Q: What is the target, and where does the binder sit on it?

Target sequence: MNFPEEFYAHLATHNYTEIKGGTERDNFLEIWVVSVNNRVFARSWNKSARSWFTAFLEKGVGQLKYGEKVINVKGEKLDATAPIQKQINQAYLKRYNQKENIFYSEGITQPEYLDYTIEFFFGQVSQT

Starting nanobody: EVQLVESGGGVVQPGGSLRLSCAASGFNFRILQNYWYRQAAGIERELIASIFSDGTTKYADSVKGRFTISRDNSENTMYLQMNSLRAEDTGLYYCVKLIFDLSDPYSDKPKIHWGQGTLVTVSS

In silico complex, binder last:
Amino acid sequence: MNFPEEFYAHLATHNYTEIKGGTERDNFLEIWVVSVNNRVFARSWNKSARSWFTAFLEKGVGQLKYGEKVINVKGEKLDATAPIQKQINQAYLKRYNQKENIFYSEGITQPEYLDYTIEFFFGQVSQT
Amino acid sequence: EVQLVESGGGVVQPGGSLRLSCAASGFNFRILQNYWYRQAAGIERELIASIFSDGTTKYADSVKGRFTISRDNSENTMYLQMNSLRAEDTGLYYCVKLIFDLSDPYSDKPKIHWGQGTLVTVSS
């Protein structure tokens, strides 16, 4: 199921989306989210056992927030060897090619972060 | 707070060599990526070398084959070996590191840190 069209528009025009892994965290965190053929992905810098990434590995669900809207999502770890990983790299580098972002986009596209990739699947939009 | 300390700059003749160092100090941090930038007079800062946490390296075409980025086993100190130096290599060389704060287990946002720069002058 595709995400709402306004979510894809948000990804194209805003650098950050907010994330909460599982349902028990207090605060949203800002992350980069990219899309490839309407599929939605993010990578985590934080490799600790308490990161948003590990929360998705443990709970399989969480939330994304854009503007004032909160949507419920499923998240699954993407296999590091999945062919789409190359296109995810390209999506990061194309979307975040600005001077202030190049440090991060070149960093997050290094081989080690293939193991820290979540694909998100649209569940439902939370009511405001 | 993490501090970056650069050293090794100086004056050298064309064809000479220099070795730059950059040490990170502080508490509860992990170095994710390491970069060397340089800035010549009247020019924007140029990314010249990168070394990533898995050991992968990347170089600007202008320095490829002449410069080598490396790091020690702790990853707190990185190096730039500069060989076959040319006049156009003259400039201020910056240590730049992408650093993750280990004291906040919920954060997923590393920060860029810049050194003060060390001057390299290549002149006869």

A: The target is a DUF2255 family protein from Bacteroidota. Its site combines a loop bearing W45 and N46 with a helix bearing F103 and Y104. The nanobody's CDR3 spans both, with CDR1, CDR2 and some framework residues alongside. All structures and binding outcomes here come from computation, not experiment. Numbering is sequential along each chain, without an antibody scheme.

Q: Does D104Y make the starting nanobody a stronger binder or a weaker one?

A: Neither; predicted binding is equivalent. D104 in CDR3 only grazes target N46, and tyrosine finds no lasting partner. The start remains the working design.

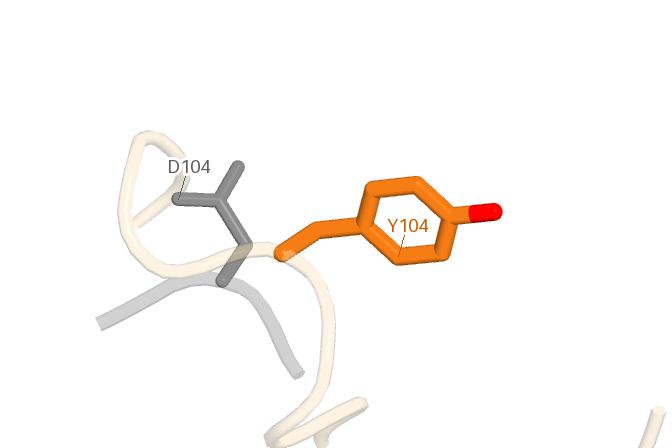
D104Y, with the old side chain gray and the new one orange; target residues, blue in other close-ups, are too distant to appear. In every panel, a dashed line is a polar contact in that particular model; the text counts only contacts that most of the models share.

Q: Up, down or flat: binding after L32A+D54S+F100L?

A: Flat in the prediction, so the mutant is set aside. Alanine at CDR1 position 32 still rests against target W45, and CDR2 position 54 stays marginal. Leucine at CDR3 position 100 keeps target N46 but loses W45. Individual effects could be small or could cancel.

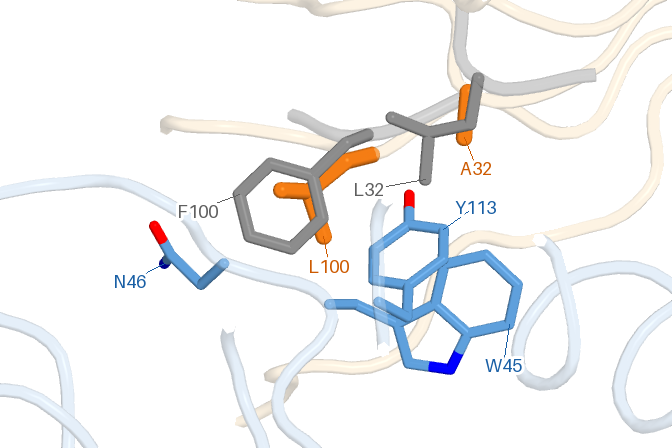
F100L and L32A beside target W45, N46 and Y113.

Q: How would S53G+Y106W+P110L change engagement with the target?

A: It greatly weakens predicted engagement. In the working design, S53 in CDR2 hydrogen-bonds to target E112, while in CDR3, Y106 bonds to target R50 and P110 lies against target W45 and Y104. The mutant cannot be placed reliably, so its contacts are unknown and no single substitution takes the blame.

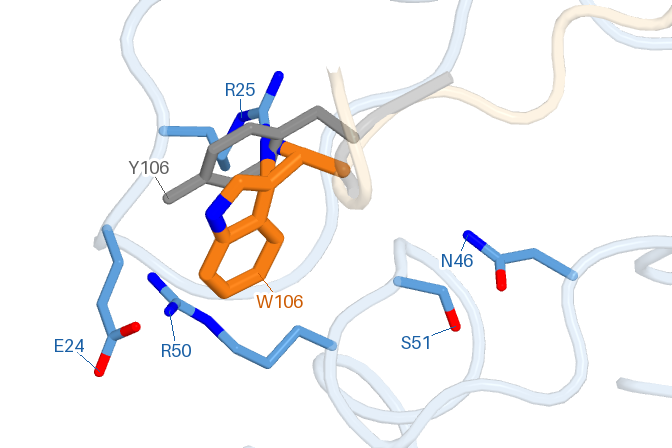
Y106W with target R25, N46 and R50 among its neighbours.

Q: What is the prediction for complex formation with F100L alone?

A: Complex formation is predicted to be favoured, and this becomes the working design. Both side chains pack against target W45 and N46. Binder Y106 gains contact with target L29, and binder R30 no longer sits near the similarly charged target K47. The smaller leucine may let the loops settle differently.

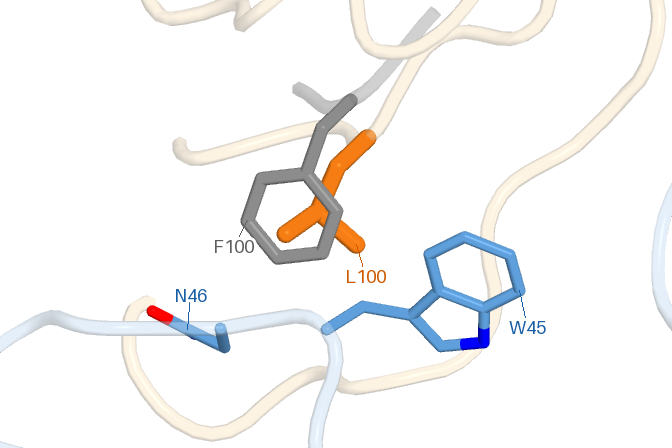
F100L beside target W45 and N46.

Q: Suppose D108G is introduced. What happens to binding?

A: It is expected to weaken. D108 in CDR3 hydrogen-bonds to target S44 and W52 and to the backbone of W45 and N46. Glycine merely brushes target L29 and W45, suggesting that the carboxylate anchors CDR3 to the target loop.

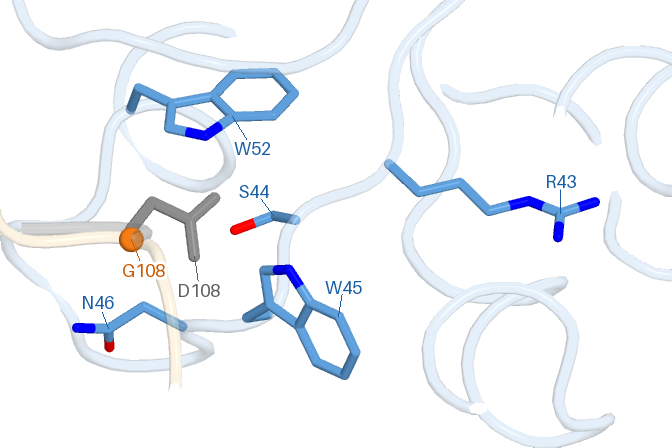
D108G among target R43, S44, W45, N46 and W52.

Q: Is the K111Y mutant stronger or weaker than the working design?

A: Neither, by the predictions, and it is not kept. Lysine and tyrosine at this CDR3 position both just skim target Y104, so the ring adds little packing.

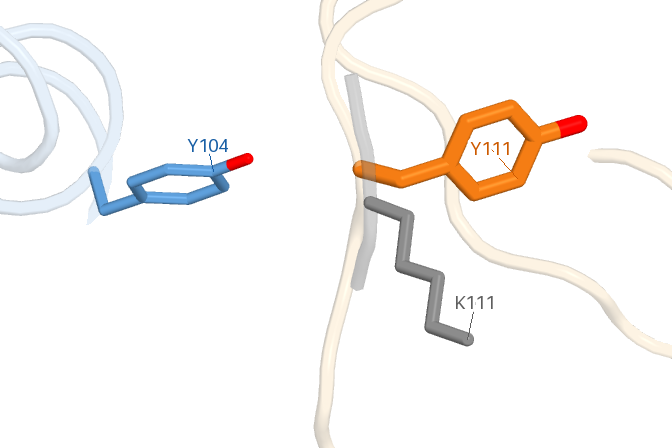
K111Y near target Y104.

Q: Does binding go up, go down or stay flat after L32Y?

A: Predicted binding goes sharply down. Tyrosine keeps leucine's packing against target W45 and adds a hydrogen bond to its backbone. However, CDR3 contacts shift: despite some gains, binder P105 loses its bond to target N46, Y106 its packing against target R50, and K109 its salt bridge to target E30. The larger CDR1 side chain may be displacing the neighbouring loop.

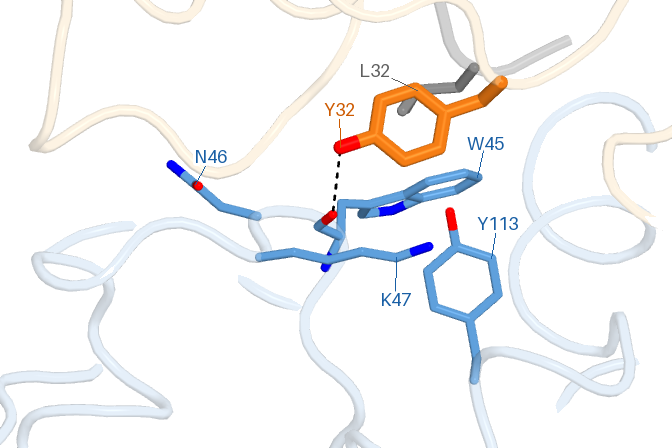
L32Y beside target W45, N46, K47 and Y113.

Q: What does R30L+Y106I+D108N do to engagement?

A: It weakens modelled engagement. CDR1 position 30 loses its faint contact with the target loop, and isoleucine at 106 gives up tyrosine's packing against target R25, L29 and R50. Asparagine at 108 rests against target L29 without any of aspartate's hydrogen bonds, and binder P105 and S107 lose their backbone bonds to target N46. This fits a need for aspartate, though the other substitutions may contribute.

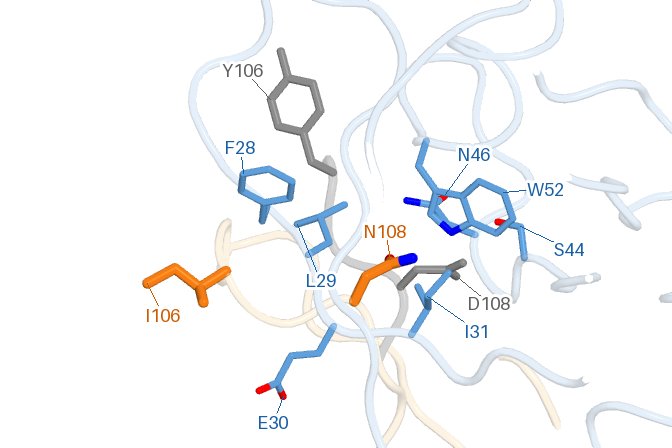
D108N and Y106I with target residues including L29, S44, N46 and W52.

Q: How should Q33N affect complex formation?

A: It is predicted to leave it about the same, so glutamine stays. Q33 in CDR1 packs against target G107, whereas the shorter asparagine hardly reaches G107 or F103.

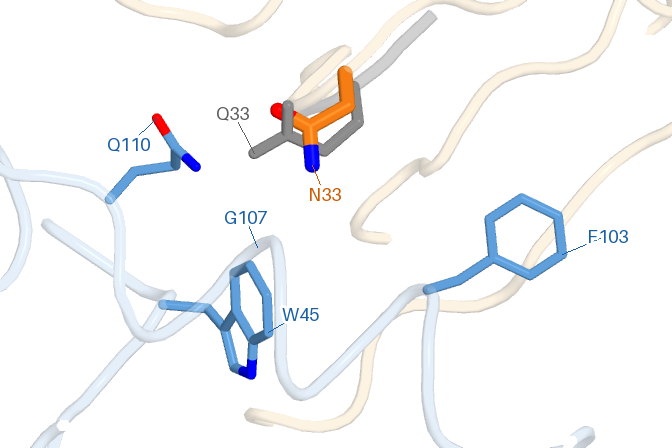
Q33N near target W45, F103, G107 and Q110.

Q: Suppose the binder takes L100F+K109R+K111E. What follows?

A: Binding is expected to improve, and this CDR3 mutant becomes the working design. The restored phenylalanine packs against target W45 and N46, as leucine does. Arginine at 109 gives up lysine's contacts with target Y16 and E30, and position 111 still only skims target Y104. Elsewhere, binder Y35 gains a hydrogen bond to target E106, and R30 packs against target K47 despite their like charges. These contacts do not clearly explain the gain, and no substitution can be credited alone.

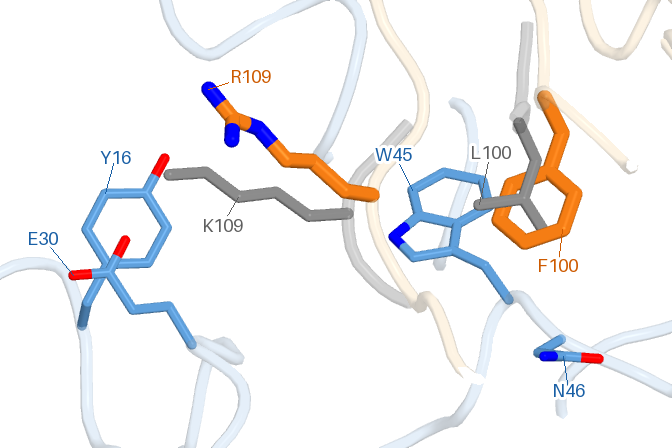
L100F and K109R with target Y16, E30, W45 and N46.

Q: On this background, does Q33N give a stronger binder or a weaker one?

A: A stronger one, as computed, and it is carried forward. Asparagine again loosens the contact with target G107, but now CDR2 engages further: S53 and the backbone of D54 hydrogen-bond to target Q110, and D54 packs against target P111. A shorter side chain may let CDR2 approach, a benefit that appears to depend on the surrounding sequence.

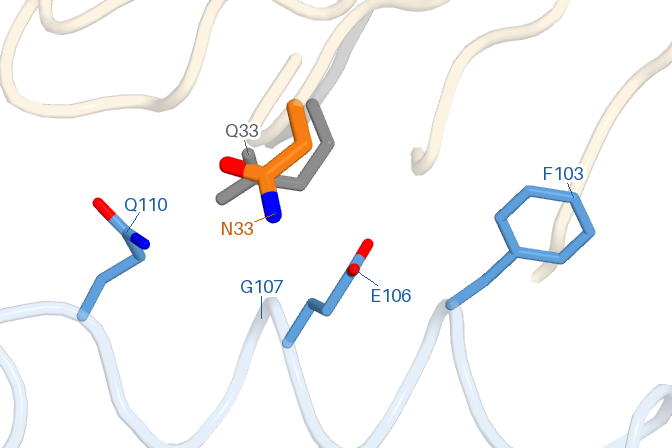
Q33N near target F103, E106, G107 and Q110.

Q: Up, down or flat with S107H?

A: Down, in the prediction. Serine and histidine at this CDR3 position make the same backbone hydrogen bond to target N46, so the contacts leave the loss unexplained.

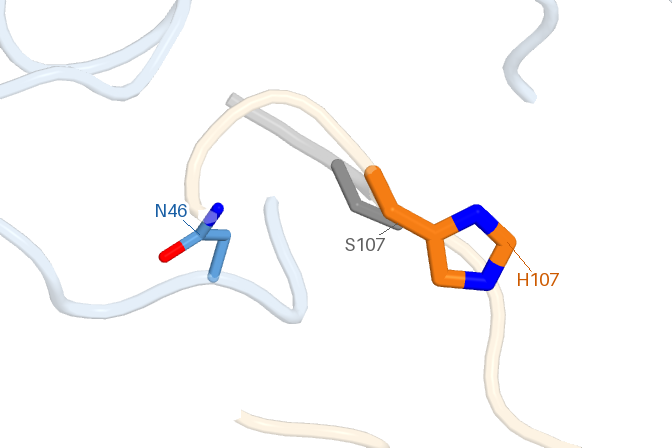
S107H beside target N46.

Q: How would F100I alter engagement?

A: It weakens predicted engagement greatly. Isoleucine keeps target N46 but loses W45. Although binder R109 gains target Y16, D54, P105 and Y106 lose contacts with target P111, S48 and R50, respectively. Other mutants lose the same W45 contact without penalty, so isoleucine's branching near the backbone may be disturbing the wider fit.

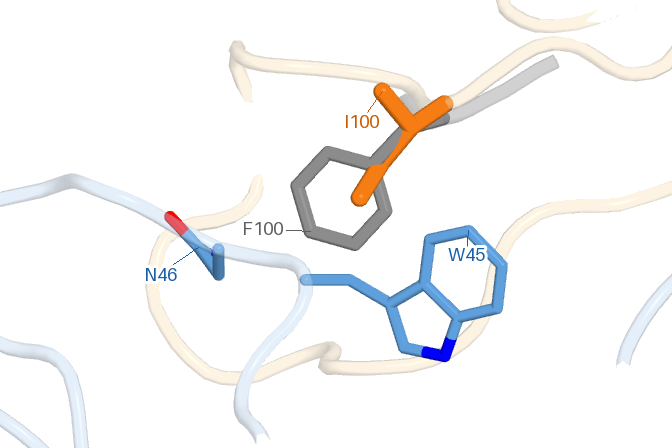
F100I beside target W45 and N46.

Q: What is expected of complex formation with R30A+Y35L+F52Y?

A: It is predicted to be strongly disfavoured. In the working design, R30 forms a salt bridge with target E112 and hydrogen bonds with target Y113 and the W45 backbone; alanine makes none. Leucine at CDR1 position 35 keeps target F103 but cannot bond to E106. Tyrosine at CDR2 position 52 keeps target Q110 but loses E106, and its neighbours' bonds to Q110 disappear. Any of these losses could matter.

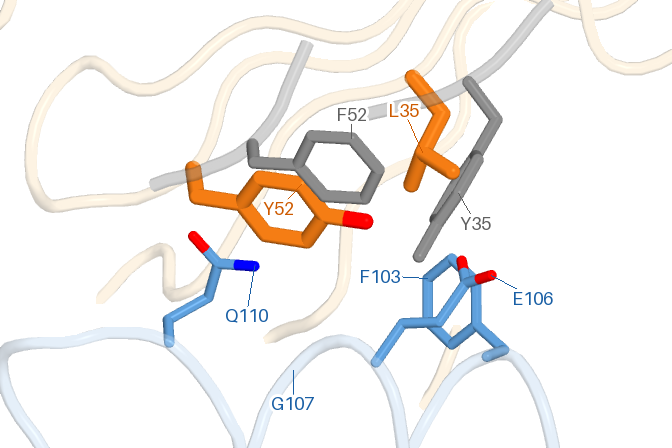
F52Y and Y35L with target F103, E106, G107 and Q110.

Q: Suppose E111Y is introduced. What happens to binding?

A: Little change is predicted, so glutamate stays. Either residue only grazes target Y104, and a new salt bridge between binder R109 and target E30 brings no evident benefit.

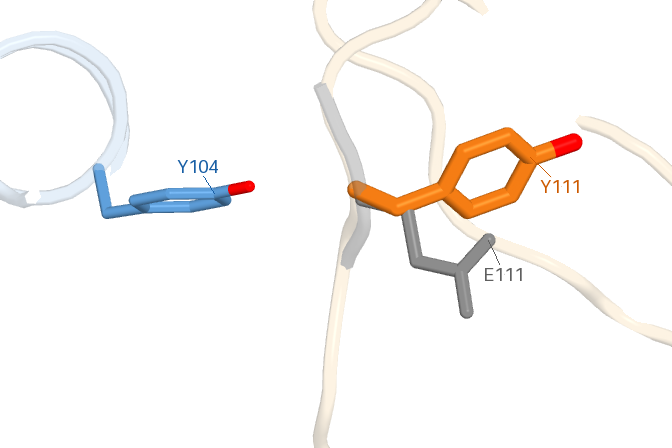
E111Y near target Y104.

Q: Which design is best overall?

A: The working design, carrying Q33N+K109R+K111E, with phenylalanine back at position 100. It is predicted to bind far better than the start, with a confidently modelled interface.

Its sequence: EVQLVESGGGVVQPGGSLRLSCAASGFNFRILNNYWYRQAAGIERELIASIFSDGTTKYADSVKGRFTISRDNSENTMYLQMNSLRAEDTGLYYCVKLIFDLSDPYSDRPEIHWGQGTLVTVSS

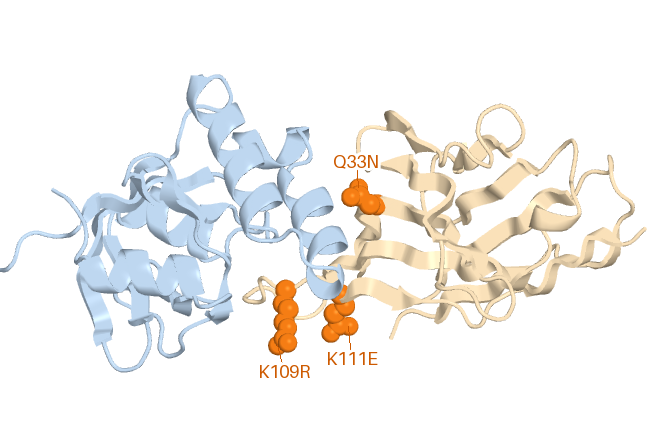
The whole final complex, with the target pale blue, the binder pale orange and side chains that differ from the start as orange spheres.

Q: What does this target want from a binder?

A: The predictions favour hydrophobic cover for target W45, F103 and Y104, supplied by binder L32, Y35, Y37, V96, L98, F100, P110 and I112. They also favour aspartate at binder position 108, bonded into the target loop, with nearby CDR3 backbone holding target N46. Around target E106, Q110 and E112, the best design uses hydrogen bonds from R30, Y35, S53 and D54 and packing from F52, though their separate contributions are unresolved.

On the binder, phenylalanine or leucine suits position 100, asparagine can help at 33 depending on context, and positions 104 and 111 tolerate change. The predictions argue against tyrosine at 32, isoleucine at 100, histidine at 107 and losing the carboxylate at 108. An added hydrogen bond seems worth little when neighbouring loop contacts are lost with it.